# Changes to an antibody Fv against Giardia ribosomal protein L38E

The target is LSU ribosomal protein L38E from Giardia intestinalis: MPNTITEENLMKMIADGRGKRLVVKSYSTGRLQGKVKLKLRTSKYLYTLTVPNADDAKSIVKGCKDKVEVQYVNDSE

The starting Fv, numbered sequentially along each chain: VH: EVQLVESGGGLVQPGGSLRLSCAASGFSINDDGVHWVRQAPGKGLEWVGWISLDLNLIDYADSVKGRFTISADTSKNTAYLQMNSLRAEDTAVYYCARGHNYFDYWGQGTLVTVSS VL: DIQMTQSPSSLSASVGDRVTITCRASQDIDEELAWYQQKPGKAPKLLIYSATTLESGVPSRFSGSGSGTDFTLTISSLQPEDFATYYCQQYDESPWTFGQGTKVEIK

Computed backbone of the complex, before any changes:
Amino acid sequence: MPNTITEENLMKMIADGRGKRLVVKSYSTGRLQGKVKLKLRTSKYLYTLTVPNADDAKSIVKGCKDKVEVQYVNDSE
Amino acid sequence: EVQLVESGGGLVQPGGSLRLSCAASGFSINDDGVHWVRQAPGKGLEWVGWISLDLNLIDYADSVKGRFTISADTSKNTAYLQMNSLRAEDTAVYYCARGHNYFDYWGQGTLVTVSS
Amino acid sequence: DIQMTQSPSSLSASVGDRVTITCRASQDIDEELAWYQQKPGKAPKLLIYSATTLESGVPSRFSGSGSGTDFTLTISSLQPEDFATYYCQQYDESPWTFGQGTKVEIK
Repeated sequence: MPNTITEENLMKMIADGRGKRLVVKSYSTGRLQGKVKLKLRTSKYLYTLTVPNADDAKSIVKGCKDKVEVQYVNDSE
Repeated sequence: EVQLVESGGGLVQPGGSLRLSCAASGFSINDDGVHWVRQAPGKGLEWVGWISLDLNLIDYADSVKGRFTISADTSKNTAYLQMNSLRAEDTAVYYCARGHNYFDYWGQGTLVTVSS
Repeated sequence: DIQMTQSPSSLSASVGDRVTITCRASQDIDEELAWYQQKPGKAPKLLIYSATTLESGVPSRFSGSGSGTDFTLTISSLQPEDFATYYCQQYDESPWTFGQGTKVEIK
């Protein structure tokens, strides 16, 4: 499933101050079970990076949590 | 005023090739992505693919991968859809549209007919 | 791929009626949904994004609601110029996918 942004570009966008909020959505059921979506909301568009597990998501968030508001959510299925 | 204008549609035989152009004005294709969306006669909308120069991303729907190529010429502010190995099911009006997730501006479309 | 199912496929209504069109996603897409209007022979026009946000220049009789898997487009008082086909589109995951369309006909 192609992402709408690469990890490199996501981190660059956050470092450049373009993100308003990073939503970290964990999936406990369904096709995406065990995966995490990182959704960067900006003034205009949404940029989504899907990672295969929570450890990958934690690593990315650690690198950017002091630069953007982070919100954690779970799937509603 | 944002505008997109498609051109290059026409009649082509199965197995043939055709290149569509999407000339953009009122914004830079360096700043927003350009998508191709098609609509077969009397049918709904199908996303074909996109190019984002600012994100350095190009991607395609599975139905066209390996046959279609999207490119851009920033000096002309124009995106292109090169269609190869065309099939009857590729017959559609092809739109180009601006956006990343959702498409706020669309061209008027250009008809591609693939027929013997 | 995320499948989007619209209901109904078509409807007939009178000028002034309240019209409701629904769209169901095959998985949770949060609020990542847009609605488009397409008149015959024309390109689609964006009406709503983020499920509920009205695009600039779109009449206030159009509104959107829902999140997750169930979404609704409402036209509060149908006008003659609203005769068109309406599409929902999800943008939670590529490939972007559209509902099959709902044709609104004026009685």

All structures here are modeled, so every effect on binding is a prediction rather than a measurement.

## Trial 1: heavy-chain p.Gly99Ile and light-chain p.Gln27Asn

Together, these changes reduce predicted binding relative to the reference (the best design so far, here the starting Fv). Position 99, in CDR-H3, only grazes target Tyr45 before and after, while Asn27, in CDR-L1, loses a faint contact with target Lys37. Heavy-chain Asp54 gains a salt bridge to target Arg18, but heavy-chain His100 loses its hold on target Thr4. That loss may explain the result, though neither change can be singled out. Both are dropped.

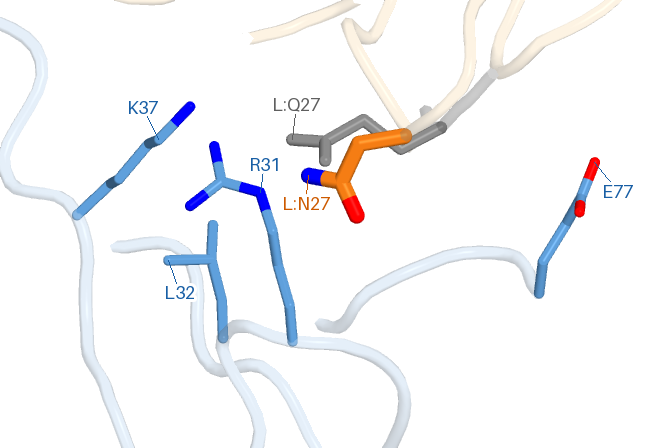
Light-chain p.Gln27Asn, old side chain gray and new orange, with target Arg31, Leu32 and Lys37 in blue. Dashes in these pictures mark polar contacts in a single prediction; the description keeps to bonds found in a majority of the models.

## Trial 2: heavy-chain p.Gly99Lys

This variant's predicted affinity is far lower than that of the reference. Glycine sits at the edge of target Tyr45; with lysine, the model cannot settle on a reliable binding arrangement. There are no contacts to interpret, but the loop may need glycine's small size or flexibility. Gly99 stays.

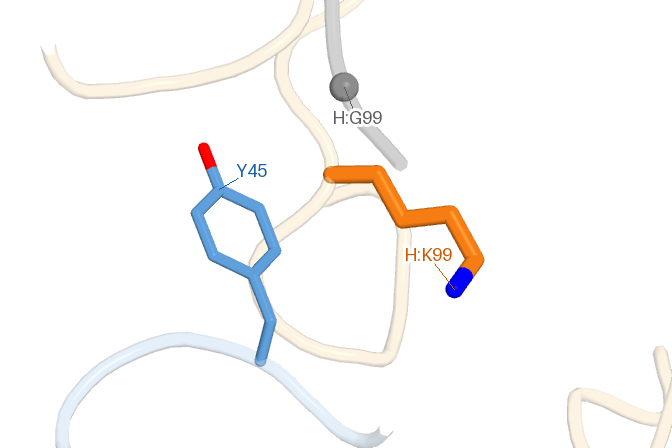
Heavy-chain p.Gly99Lys with target Tyr45.

## Trial 3: heavy-chain p.Asp54Glu and light-chain p.Trp96Tyr

The target is predicted to associate more readily with this variant than with the reference. In CDR-H2, Asp54 has no lasting target contact, whereas the longer glutamate forms a salt bridge with target Arg18. In CDR-L3, tryptophan rests against target Thr4, which the smaller tyrosine only brushes. Credit cannot be divided between the changes, and both enter the reference.

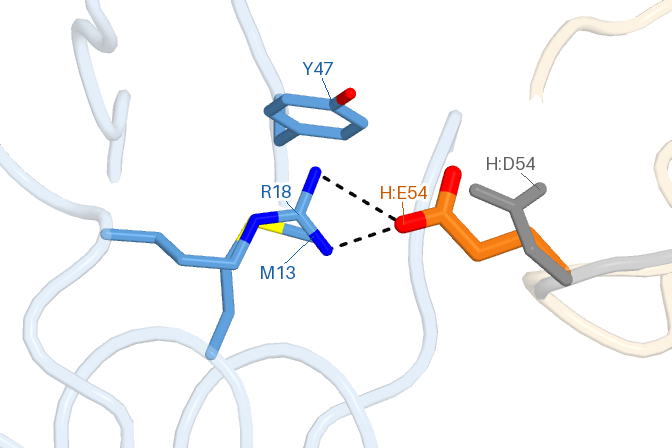
Heavy-chain p.Asp54Glu with target Met13, Arg18 and Tyr47.

## Trial 4: heavy-chain p.Tyr102Phe

If this change is made, binding is expected to be better. Tyr102, in CDR-H3, lies against target Tyr45 and hydrogen-bonds to the backbone of target Lys44. Phenylalanine lacks the hydroxyl and instead packs against both residues.

The surroundings of Lys44 change too: light-chain Tyr49 packs against it, light-chain Glu55 forms a salt bridge, and the like charge of heavy-chain Arg98 is no longer close. This better accommodation of the lysine plausibly outweighs the lost hydrogen bonds, including that from heavy-chain Asp32 to target Tyr45. Phe102 is carried forward.

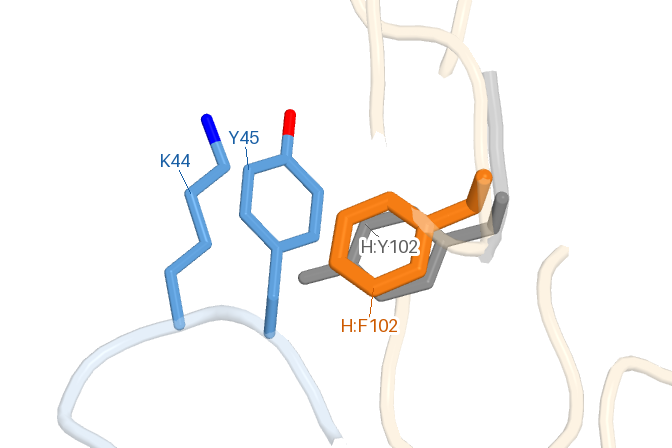
Heavy-chain p.Tyr102Phe with target Lys44 and Tyr45.

## Trial 5: heavy-chain p.Glu54Asp and light-chain p.Asp30Val

Relative to the reference, predicted binding deteriorates sharply. Returning to Asp54 loses the salt bridge to target Arg18. In CDR-L1, Asp30 pairs with target Lys25 and Lys39, whereas uncharged valine lies against target Val23. The whole Fv shifts, and heavy-chain Leu55 leaves target Ile5, Asn9 and Tyr47. Lost charge pairing is a likely cause, although the changes are not separated here. Neither is kept.

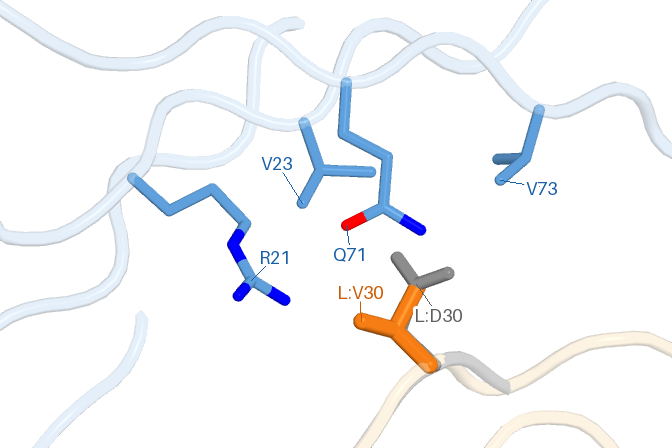
Light-chain p.Asp30Val with target Arg21, Val23, Gln71 and Val73, the old binder superimposed on the new pose.

## Trial 6: light-chain p.Asp30Glu

The predicted effect is a decrease in binding. Glutamate keeps aspartate's salt bridges to target Lys25 and Lys39 and also reaches target Arg41, so the contacts do not explain the decline. Perhaps the longer side chain costs more to hold in place. An added salt bridge need not improve a design, and Asp30 stays.

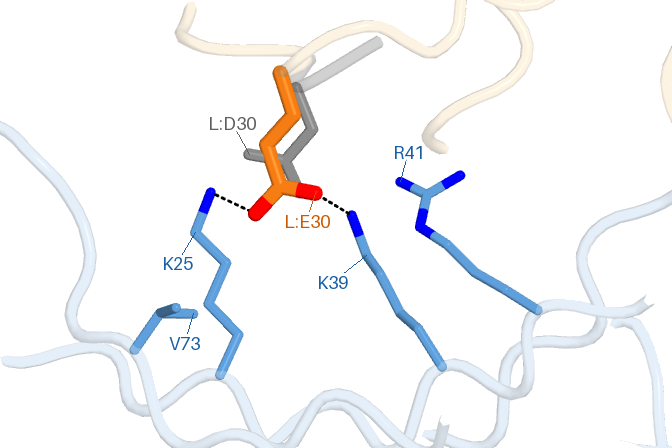
Light-chain p.Asp30Glu with target Lys25, Lys39 and Arg41.

## Trial 7: heavy-chain p.Phe102Gln

What this change does is reduce predicted binding. The phenyl ring covers target Lys44 and Tyr45, while glutamine finds no stable partner. Heavy-chain Asp32 engages those residues instead, but heavy-chain Asp104 loses its salt bridge to Lys44, and heavy-chain His100 and Asn101 lose contacts with target Leu46. A nonpolar ring seems to support this stretch of CDR-H3 better than a flexible amide. Phe102 remains.

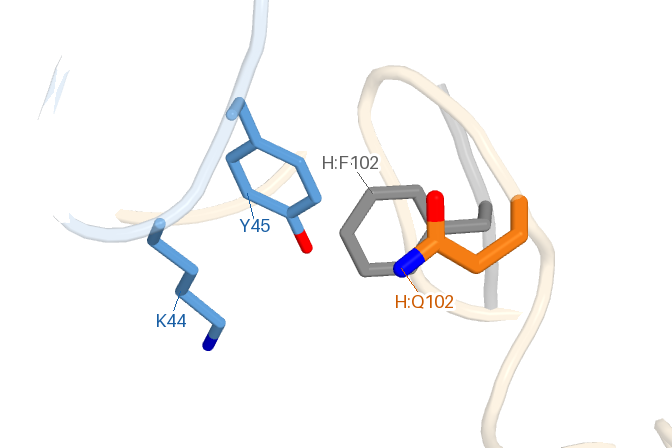
Heavy-chain p.Phe102Gln with target Lys44 and Tyr45.

## Trial 8: heavy-chain p.His100Tyr and light-chain p.Glu32Trp

Compared with the reference, this variant has much lower computed affinity. His100, in CDR-H3, nestles among target Thr4, Tyr45 and Tyr47 and hydrogen-bonds to the backbones of Thr4 and Leu46. Tyrosine keeps the packing but trades the Leu46 backbone bond for one to target Ile5.

In CDR-L1, tryptophan lies against target Arg41 and Leu46 but cannot replace glutamate's salt bridges to target Lys39 and Arg41. Aromatic bulk may be a poor substitute for these polar contacts, though either change could be responsible. Both are dropped.

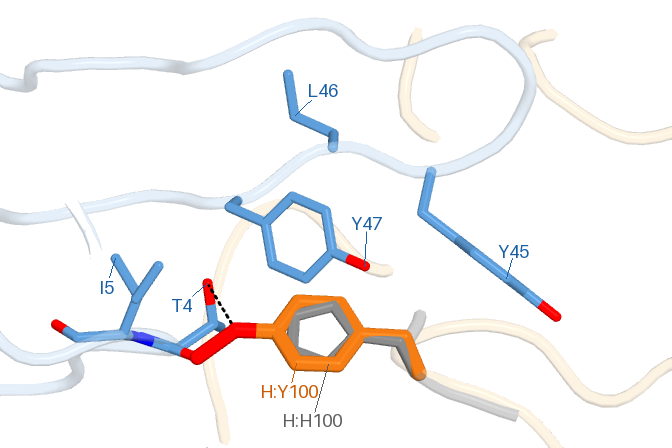
Heavy-chain p.His100Tyr with target Thr4, Ile5, Tyr45, Leu46 and Tyr47.

## Trial 9: heavy-chain p.Asp104Arg

The target is expected to associate far less readily with this variant. Asp104, in CDR-H3, forms a salt bridge with target Lys44; arginine reverses the charge and makes no persistent target contact. Lys44 pairs with heavy-chain Asp32 instead and loses its packing against heavy-chain Phe102 and light-chain Tyr49. The aspartate probably helps hold the lysine against those rings, and it is retained.

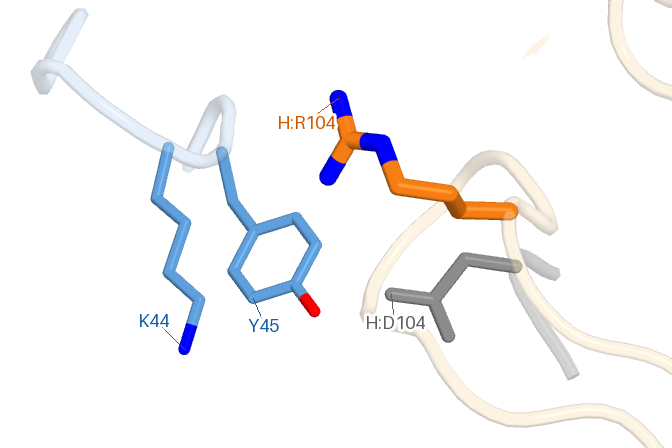
Heavy-chain p.Asp104Arg with target Lys44 and Tyr45.

## Trial 10: heavy-chain p.His100Arg and light-chain p.Ser94Glu

If these changes are made, predicted binding is much poorer. Arg100 still lies against target Tyr45 and Tyr47 but loses histidine's packing on target Thr4 and its hydrogen bond to the target Leu46 backbone. In CDR-L3, Ser94 skims target Asn3, and glutamate merely skims target Met1, Pro2 and Thr4.

As in trial 8, the Leu46 bond disappears and heavy-chain Arg98 is again close to target Lys44. This suggests that histidine fits particularly well, although neither trial changes it alone. The reference stands.

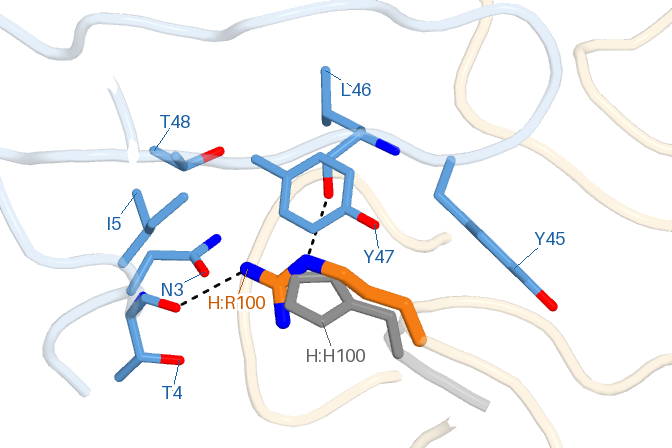
Heavy-chain p.His100Arg with target Thr4, Tyr45, Leu46 and Tyr47.

## Trial 11: light-chain p.Ser94Leu

Relative to the reference, predicted binding improves. Where serine hardly reaches target Asn3, leucine packs against target Pro2 and Thr4. The proline ring and threonine methyl group offer nonpolar surface, and covering it probably accounts for the gain. Leu94 joins the reference.

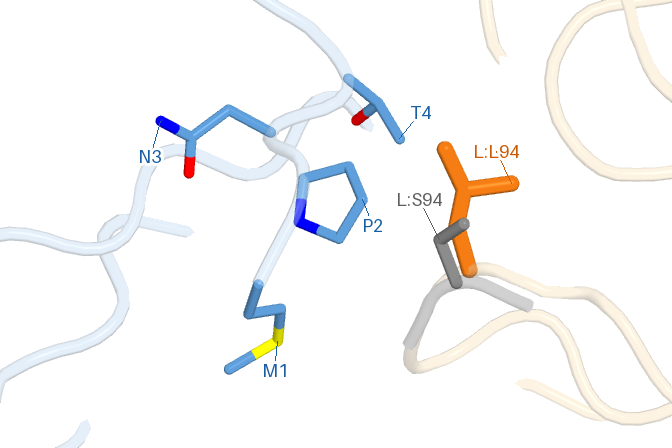
Light-chain p.Ser94Leu with target Met1, Pro2, Asn3 and Thr4.

## Trial 12: heavy-chain p.Gly99Asp

The predicted effect is a large decrease in binding. Glycine's faint contact with target Tyr45 becomes a hydrogen bond involving the backbone, but the Fv moves. Heavy-chain Leu55 leaves target Ile5, and heavy-chain Leu57 and His100 lose contacts with target Thr4. Nonpolar, positive and negative replacements have all fared worse (isoleucine alongside another change), suggesting that a side chain here disturbs the loop's fit. Gly99 is kept.

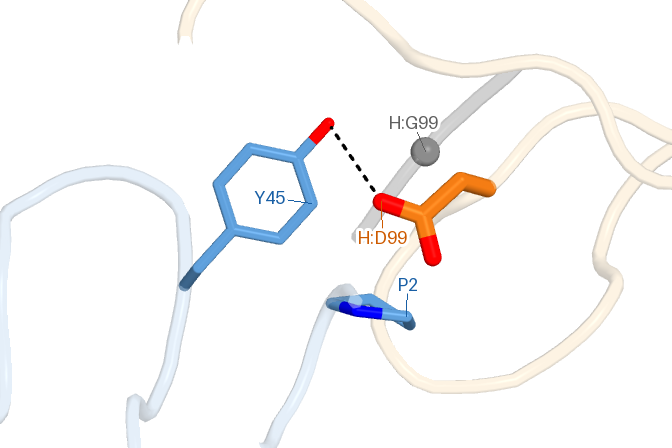
Heavy-chain p.Gly99Asp with target Pro2 and Tyr45.

## Trial 13: light-chain p.Asp28Glu

This change leaves predicted binding essentially as it was. Either acid at this CDR-L1 position forms a salt bridge with target Lys25. Side-chain length appears to matter less here than at light-chain position 30. The reference keeps Asp28.

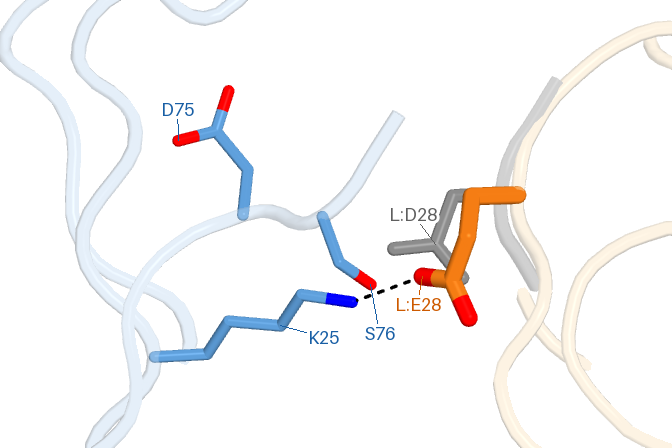
Light-chain p.Asp28Glu with target Lys25, Asp75 and Ser76.

## Trial 14: heavy-chain p.Glu54Pro

The variant's computed affinity is about the same as that of the reference. Proline gives up the salt bridge to target Arg18 and only grazes target Asn9. Either the bridge contributes little or proline compensates, perhaps by stiffening CDR-H2. We should therefore be wary of crediting that bridge for trial 3, or blaming its loss for trial 5. Glu54 stays.

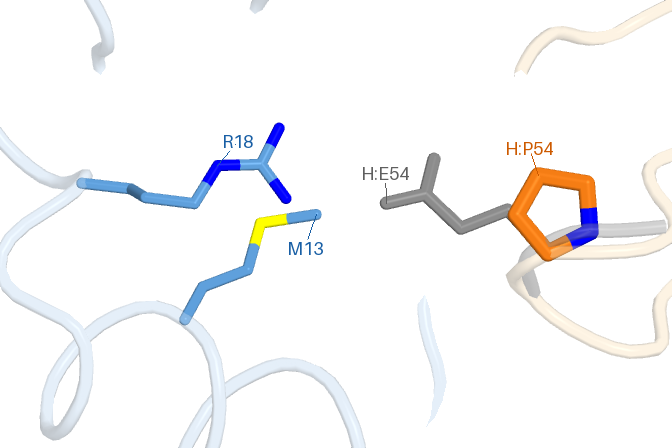
Heavy-chain p.Glu54Pro with target Met13 and Arg18.

## Trial 15: light-chain p.Tyr49Thr

The target is predicted to associate about as readily with this variant as with the reference. The framework tyrosine packs against target Lys44, while the shorter threonine has no lasting target contact. New contacts from heavy-chain Asp32 to target Tyr45, and from heavy-chain His100 to target Thr4, may offset the loss. The change is not adopted.

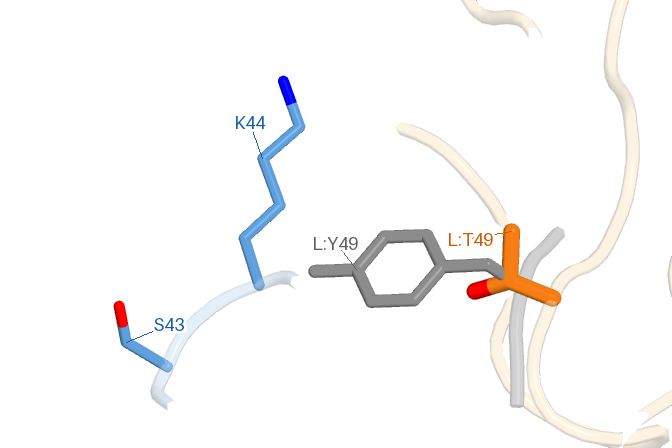
Light-chain p.Tyr49Thr with target Ser43 and Lys44.

## The final design

The best design overall comes from trial 11 and carries heavy-chain p.Asp54Glu and p.Tyr102Phe with light-chain p.Ser94Leu and p.Trp96Tyr. It is predicted to bind far better than the starting Fv, and its interface is modeled with confidence.

Its sequence is: VH: EVQLVESGGGLVQPGGSLRLSCAASGFSINDDGVHWVRQAPGKGLEWVGWISLELNLIDYADSVKGRFTISADTSKNTAYLQMNSLRAEDTAVYYCARGHNFFDYWGQGTLVTVSS VL: DIQMTQSPSSLSASVGDRVTITCRASQDIDEELAWYQQKPGKAPKLLIYSATTLESGVPSRFSGSGSGTDFTLTISSLQPEDFATYYCQQYDELPYTFGQGTKVEIK

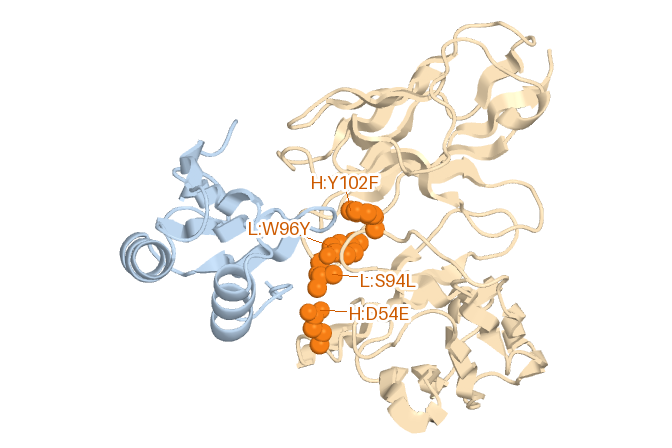
The final complex, target pale blue and binder pale orange, with side chains that differ from the start as orange spheres.

## What this target wants from a binder

The predictions favor an acidic light-chain surface, with Asp28, Asp30, Glu31, Glu32, Asp92 and Glu93 facing target Lys25, Arg31, Lys37, Lys39 and Arg41. Aspartate is preferred at position 30, while either acid serves at 28.

In heavy-chain CDR-H3, they favor glycine at 99, a nonpolar ring at 102 against target Lys44 and Tyr45, and an acid at 104 to pair with Lys44. Heavy-chain His100 and Asn101 hydrogen-bond to the target Leu46 backbone and appear worth preserving.

Near the target's N-terminus, they favor nonpolar packing: light-chain Leu94 against target Pro2 and Thr4, with heavy-chain Leu55 and Leu57 against target Ile5. Heavy-chain position 54 tolerates proline, and light-chain position 49 tolerates threonine.

The predictions argue against adding a side chain at heavy-chain 99, reversing the charge at heavy-chain 104 or losing the ring at heavy-chain 102. Less certainly, since those changes came in pairs, they also disfavor enlarging heavy-chain His100 or removing the acids at light-chain 30 and 32.